How does a helical minibinder hold on to a surface made largely of loops, where greasy side chains sit among charges and backbone groups that would otherwise bond to water? That is the problem posed by this site on a Beta-Ig-H3/fasciclin protein from Methanoregula. All structures and binding changes here come from computation, and none has been observed in an experiment.

The target sequence: MPSATGSATIAETLEADGRFSHFIQSIRAAGLYPVLAGKGPLTVCAPTDAAFGLLPRETLAALTGDPQGRLLRVLQYHILYGNLPCSTIKKLNFPKTRLGITVEITEKDGVVLFGGAPVNVPNIACTNGMIHGIGRVVIPR

The starting binder: EEEEEEDEEEEEQETEGERKMYEQFANDPELFREYLKGEEEYQKGNLEEYLEFAREMRRGVRRARRRQRRAAQ

The two are predicted to dock like this:
Amino acid sequence: MPSATGSATIAETLEADGRFSHFIQSIRAAGLYPVLAGKGPLTVCAPTDAAFGLLPRETLAALTGDPQGRLLRVLQYHILYGNLPCSTIKKLNFPKTRLGITVEITEKDGVVLFGGAPVNVPNIACTNGMIHGIGRVVIPR
Amino acid sequence: EEEEEEDEEEEEQETEGERKMYEQFANDPELFREYLKGEEEYQKGNLEEYLEFAREMRRGVRRARRRQRRAAQ
């Protein structure tokens, strides 16, 4: 009776979890909810609400004030194609994001860093992919 | 021949990160299969966007393997 898959889509799971309220609100504002509720497979490295709390206030305001521009770019940078557990991600060097540019994967003290952000809530399984909670919002360079 | 011309055009536009990614996969085919395992796991109902992405990755790895063969000659 092994079942490792989740019971809901990435979008639904982010919404129900409670730790990703700012992220899912941003996803909706940028028009990406249907993507995360779709067929997948996708892997979302989702900043937690604590991670959003680390953003400078002017940066957060700039993102929220430009949902179809800067916010959309940032959000797409947190999405990878495929259903990728953390054990796979840690082996990658520069996977390409849905934004179309690569993100560096590194490791510090046994913790995988997604673009420098620690993966602190790994391997949340969904019907259409996977979520990894991360400790910072990653801004594409 | 058409693939070769497309490869050369795409190679000129690759970023450094992309080159490193494709070279990693060219050097580690098992990791590349693991990375694209979603095609097998989601046989039906895959997003067309994902399938196009998978094709892009295969072209990039082909370019990396071709560079390696040229360097070995």

The target offers nonpolar surface at P41, Y81, L92, F94 and P95, with positive charges at K91, K96 and R98. The starting binder meets it with helices 2, 3 and 4. Each design is compared with the template, the best binder so far, and substitutions always refer to the binder.

## Design 1: position 35

What does Y35L do in helix 3?

Prediction: Affinity is about the same. Tyrosine lies against the target's L84 and L92, while leucine reaches only L84. The ring seems dispensable in this pose, but the template stays as it is.

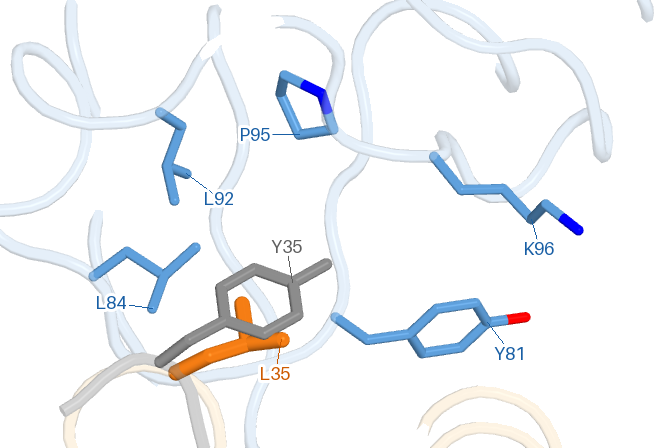
Y35L beside target Y81, L84, L92, P95 and K96, with the old side chain gray, the new one orange and target residues blue. Throughout, dashed lines are the polar contacts of just the one model drawn; only those that persist from model to model count as bonds in the text.

## Design 2: positions 31 and 56

How do L31F and E56D fare together?

Prediction: The pair is predicted to diminish binding. Phenylalanine keeps leucine's contacts with target K91 and L92 and adds T88, but binder E34 loses its hold on T88 and K91. The shorter D56 gives up the salt bridge to target K96. Either substitution could be responsible, and neither is kept.

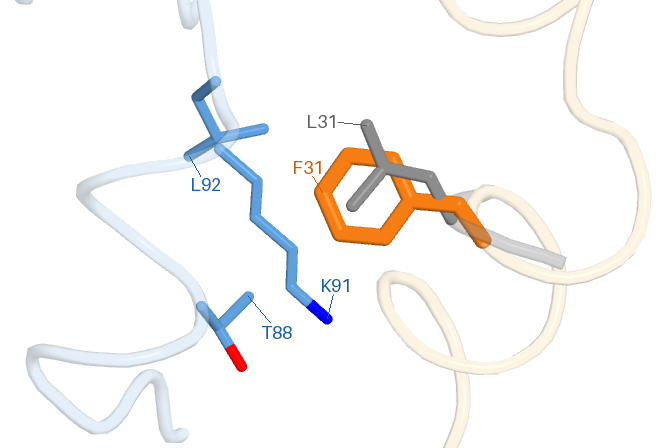
L31F with target T88, K91 and L92.

## Design 3: positions 24 and 34

What follows from Q24N with E34R?

Prediction: Computed affinity is far lower, and no reliable pose emerges. In the template, Q24 hydrogen-bonds to the target backbone at K91 and N93, and E34 forms a salt bridge with K91. Asparagine may be too short, and arginine may repel that lysine, but their effects cannot be separated.

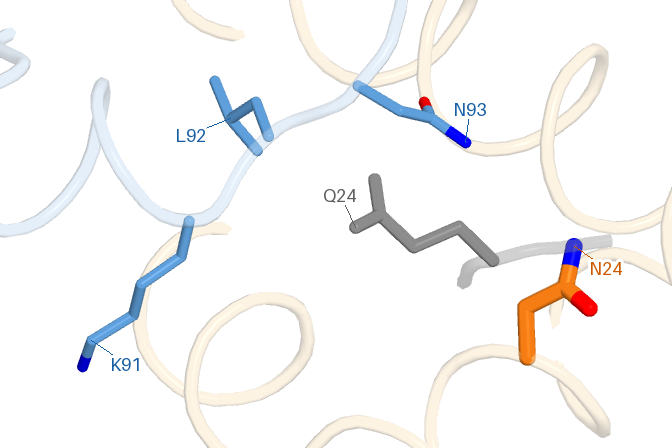
Q24N, laid onto the earlier pose, near target K91, L92 and N93.

## Design 4: position 31

What about L31F alone?

Prediction: This is expected to diminish binding sharply, leaving the pose uncertain. A rigid ring may be too bulky for leucine's spot against target K91 and L92. Why the loss is milder alongside E56D is unclear.

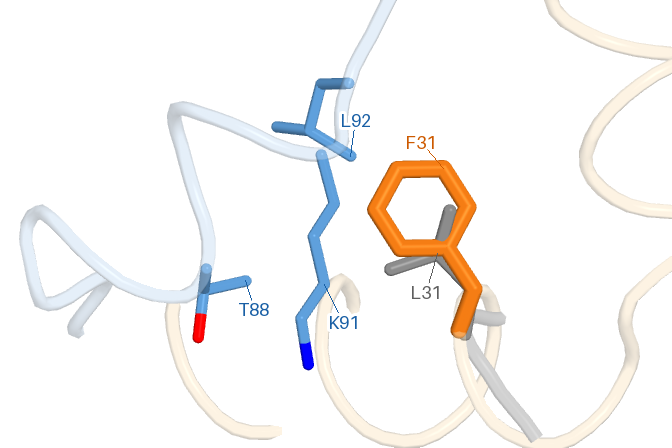
L31F, laid onto the earlier pose, near target T88, K91 and L92.

## Design 5: position 44

Does K44R, in the loop after helix 3, make a difference?

Prediction: Modelled affinity is higher. Arginine keeps the charge and offers more hydrogen-bond donors, but neither side chain touches the target consistently here, so contacts do not explain the gain. K44R joins the template.

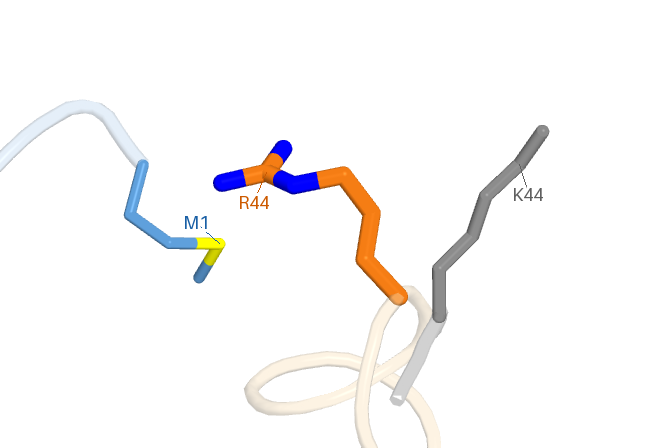
K44R with target M1.

## Design 6: positions 39 and 43

What happens with E39H and Q43F in helix 3?

Prediction: Together they are predicted to boost binding. Neither original residue has a lasting target contact, whereas both new rings rest against target Y81, plausibly shielding its aromatic surface from water.

The pose also shifts. Binder Y35 now meets target P95 and hydrogen-bonds to the K96 backbone, and binder E41 reaches target P41, while binder E34 lets go of T88. The credit belongs to the pair, and both enter the template.

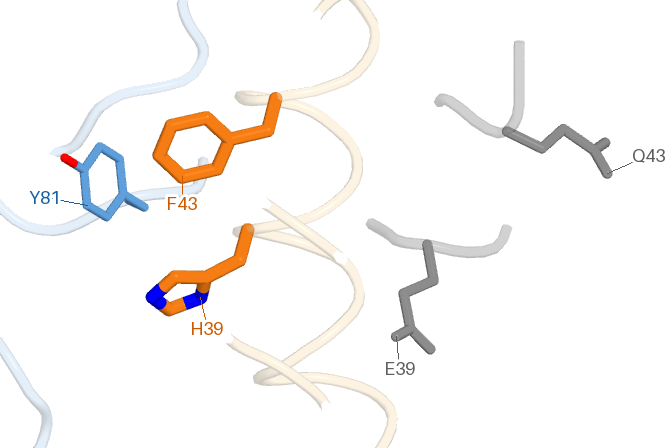
E39H and Q43F at target Y81, with the old binder laid onto the new pose.

## Design 7: positions 18 and 35

How does this template respond to E18D with Y35L?

Prediction: Modelled affinity is lower. Aspartate loses E18's salt bridge to target K96. Leucine loses Y35's contacts with target L92 and P95, and has no hydroxyl to bond with the K96 backbone. The shifted pose may ask more of tyrosine than the original did, though either substitution could contribute.

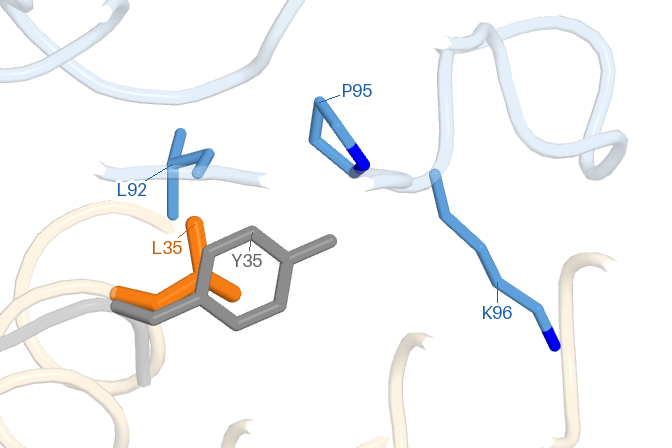
Y35L with target L92, P95 and K96.

## Design 8: positions 20 and 38

What is the effect of K20Q plus G38A?

Prediction: The combination is expected to diminish binding. Q20 preserves lysine's backbone hydrogen bond to target N93 and its contact with F94, and position 38 only grazes the target either way. Elsewhere, binder Y35, Y42 and F43 lose contacts with target P95, R98 and Y81, respectively. The added methyl might nudge helix 3, but it is not tested alone.

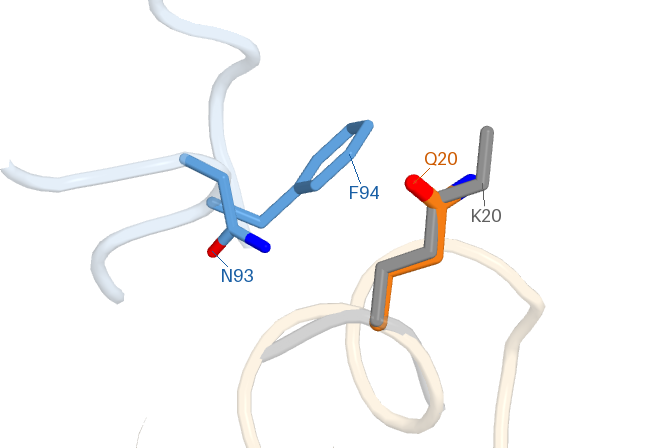
K20Q with target N93 and F94.

## Design 9: position 31

How does L31V compare?

Prediction: Computed affinity is essentially unchanged. Valine only brushes target K91 and L92, and binder F25 loses touch with L92. Binder E34 regains its bonds to T88 and K91, perhaps compensating. The position seems to tolerate shrinking better than growing, and the template keeps leucine.

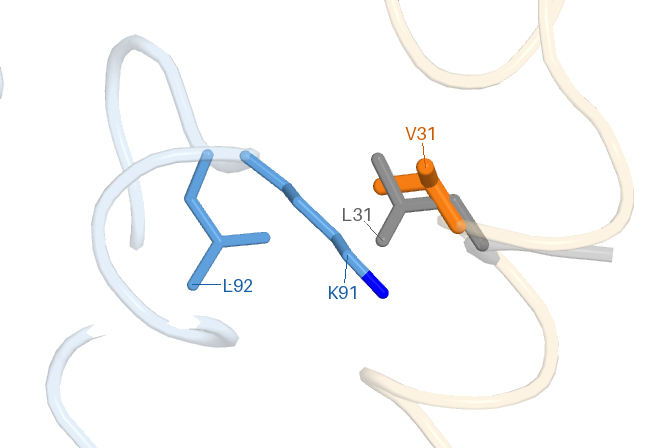
L31V with target K91 and L92.

## Design 10: positions 17 and 24

What do G17L and Q24M do in helix 2?

Prediction: They are predicted to diminish binding. Both new side chains gain contact with target F94, but methionine cannot make glutamine's hydrogen bonds to the K91 and N93 backbone. Binder K20 also loses its bond to N93. Extra nonpolar contact may be poor payment for those polar anchors.

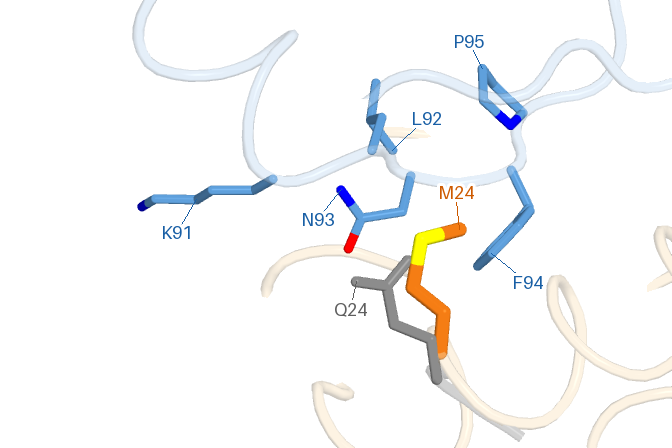
Q24M with target K91, L92, N93, F94 and P95.

## Design 11: position 53

What comes of F53R in helix 4?

Prediction: Modelled affinity is much lower. F53 only skims target K96 in the template, and arginine finds no stable partner, so direct contacts explain little. Binder Y35 loses target P95, and binder Y42 loses target L42 and R98. Phenylalanine may brace the binder's helices, or a positive charge may be unwelcome near K96.

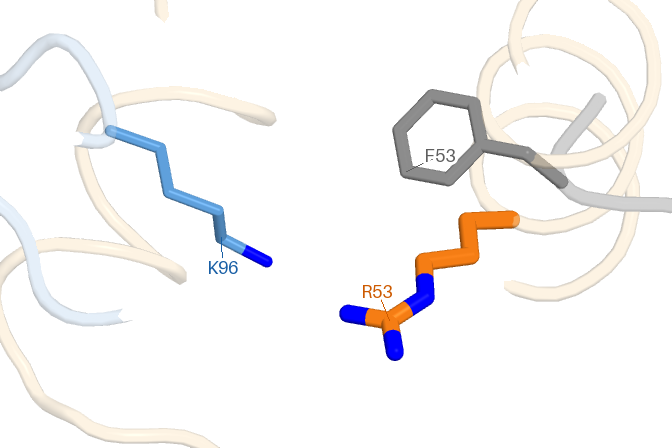
F53R near target K96, with the old binder laid onto the new pose.

## Design 12: position 18

What does E18D do by itself?

Prediction: Expected affinity holds steady, although the salt bridge to target K96 disappears and aspartate only brushes K96 and T102. This suggests that the loss in design 7 comes from Y35L, alone or in combination. E18 stays in the template.

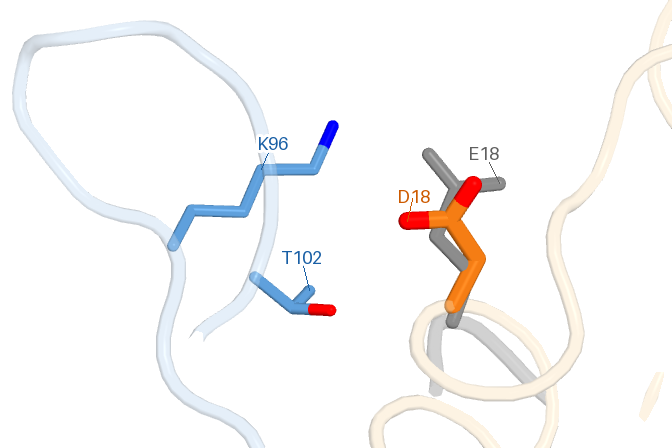
E18D with target K96 and T102.

## Design 13: position 43

How is F43Y received?

Prediction: The substitution is predicted to diminish binding. Phenylalanine sits against target Y81, but tyrosine makes only glancing contact, and binder Y42 loses target P41. The added hydroxyl may need room or water that the phenylalanine's placement does not allow.

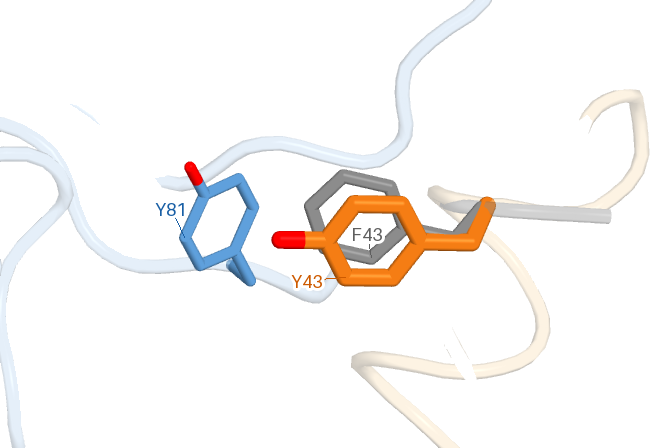
F43Y with target Y81.

## Design 14: position 39

What changes with H39Q?

Prediction: Computed affinity falls steeply. Glutamine still touches target Y81, yet binder Y35 loses its P95 contact and K96 backbone bond, and binder Y42 loses its hydrogen bond to R98. Histidine's flat ring may seat helix 3 in a way that a flexible side chain cannot.

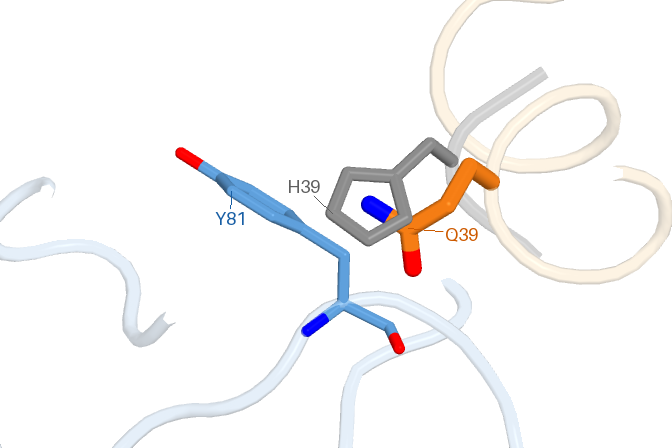
H39Q with target Y81.

## Design 15: positions 31 and 35

Where do L31I and Y35M lead?

Prediction: Modelled affinity is lower. Isoleucine retains the contacts with target K91 and L92. Methionine keeps L92 but gives up P95 and the K96 backbone bond, and binder F25 loses L92. Removing tyrosine is a plausible cause, as in design 7, though isoleucine may share the blame.

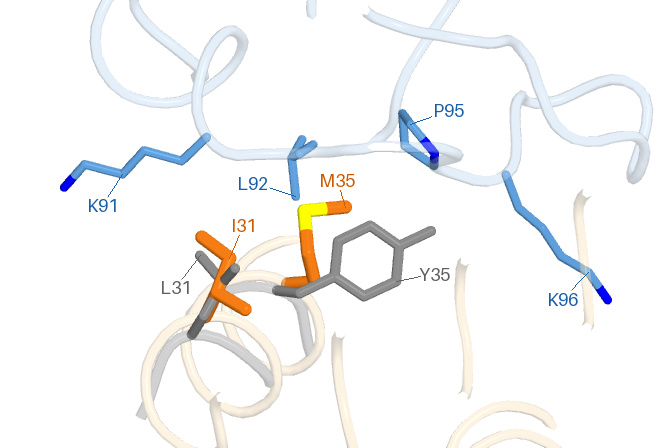
L31I and Y35M with target K91, L92, P95 and K96.

## Design 16: position 10

Does E10D in helix 1 matter?

Prediction: No real change in binding is expected. The charge is conserved, and neither residue engages the target. The template keeps E10.

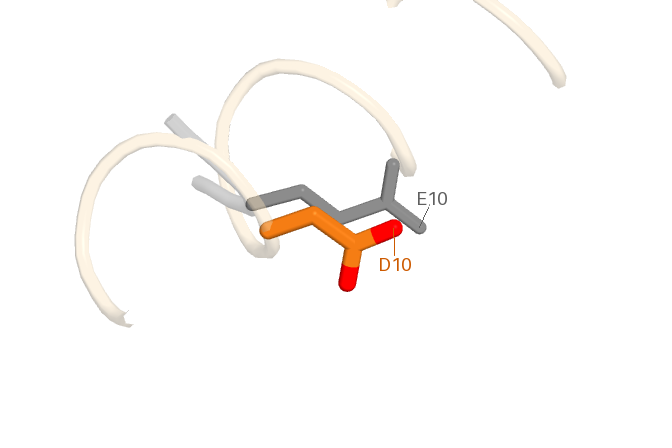
E10D, with no target residue close enough to draw.

## Design 17: positions 22 and 40

What results from Y22H with E40R?

Prediction: Computed affinity stays about level. Y22's faint contact with target K96 vanishes, and position 40 has no lasting target contact with either charge. Neither substitution is carried forward.

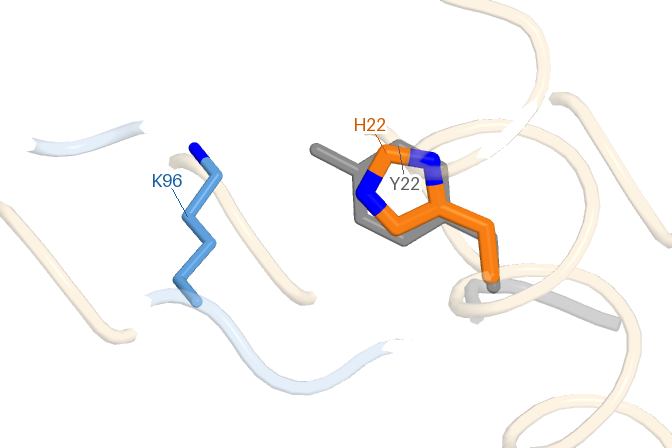
Y22H with target K96.

## What this target wants

The best binder is design 6, which carries K44R, E39H and Q43F and has much higher predicted affinity than the start.

Its sequence: EEEEEEDEEEEEQETEGERKMYEQFANDPELFREYLKGHEEYFRGNLEEYLEFAREMRRGVRRARRRQRRAAQ

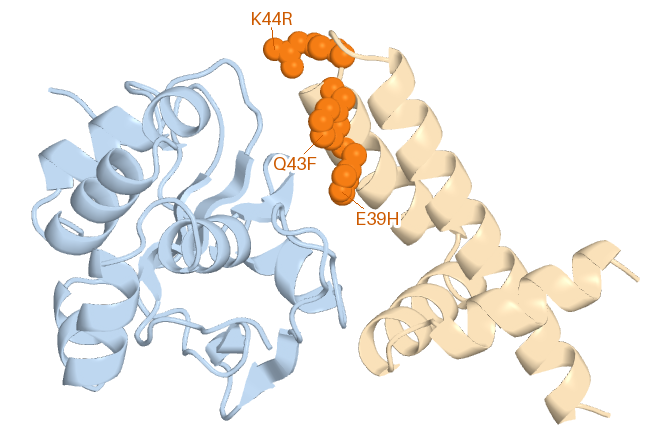
The final complex, with the target pale blue, the binder pale orange and the side chains that differ from the start as orange spheres.

The predictions favor rings on helix 3. Binder H39 and F43 cover target Y81, and Y42 lies across the target's G40 to L42 stretch while hydrogen-bonding to R98. In this pose, binder Y35 suits L92, P95 and the K96 backbone. Arginine is preferred at binder position 44, and bonds to the target's G40 backbone in the final model.

Along the target's K91 to K96 stretch, the models favor backbone hydrogen bonds from binder Q24 and K20, with nonpolar support from M21, F25 and a modest aliphatic residue at 31. Binder E18's salt bridge appears optional.

The predictions argue against phenylalanine at binder position 31, glutamine at 39, tyrosine at 43 and arginine at 53. Replacing Q24, or Y35 in the shifted pose, also looks costly, though that evidence comes only from paired substitutions.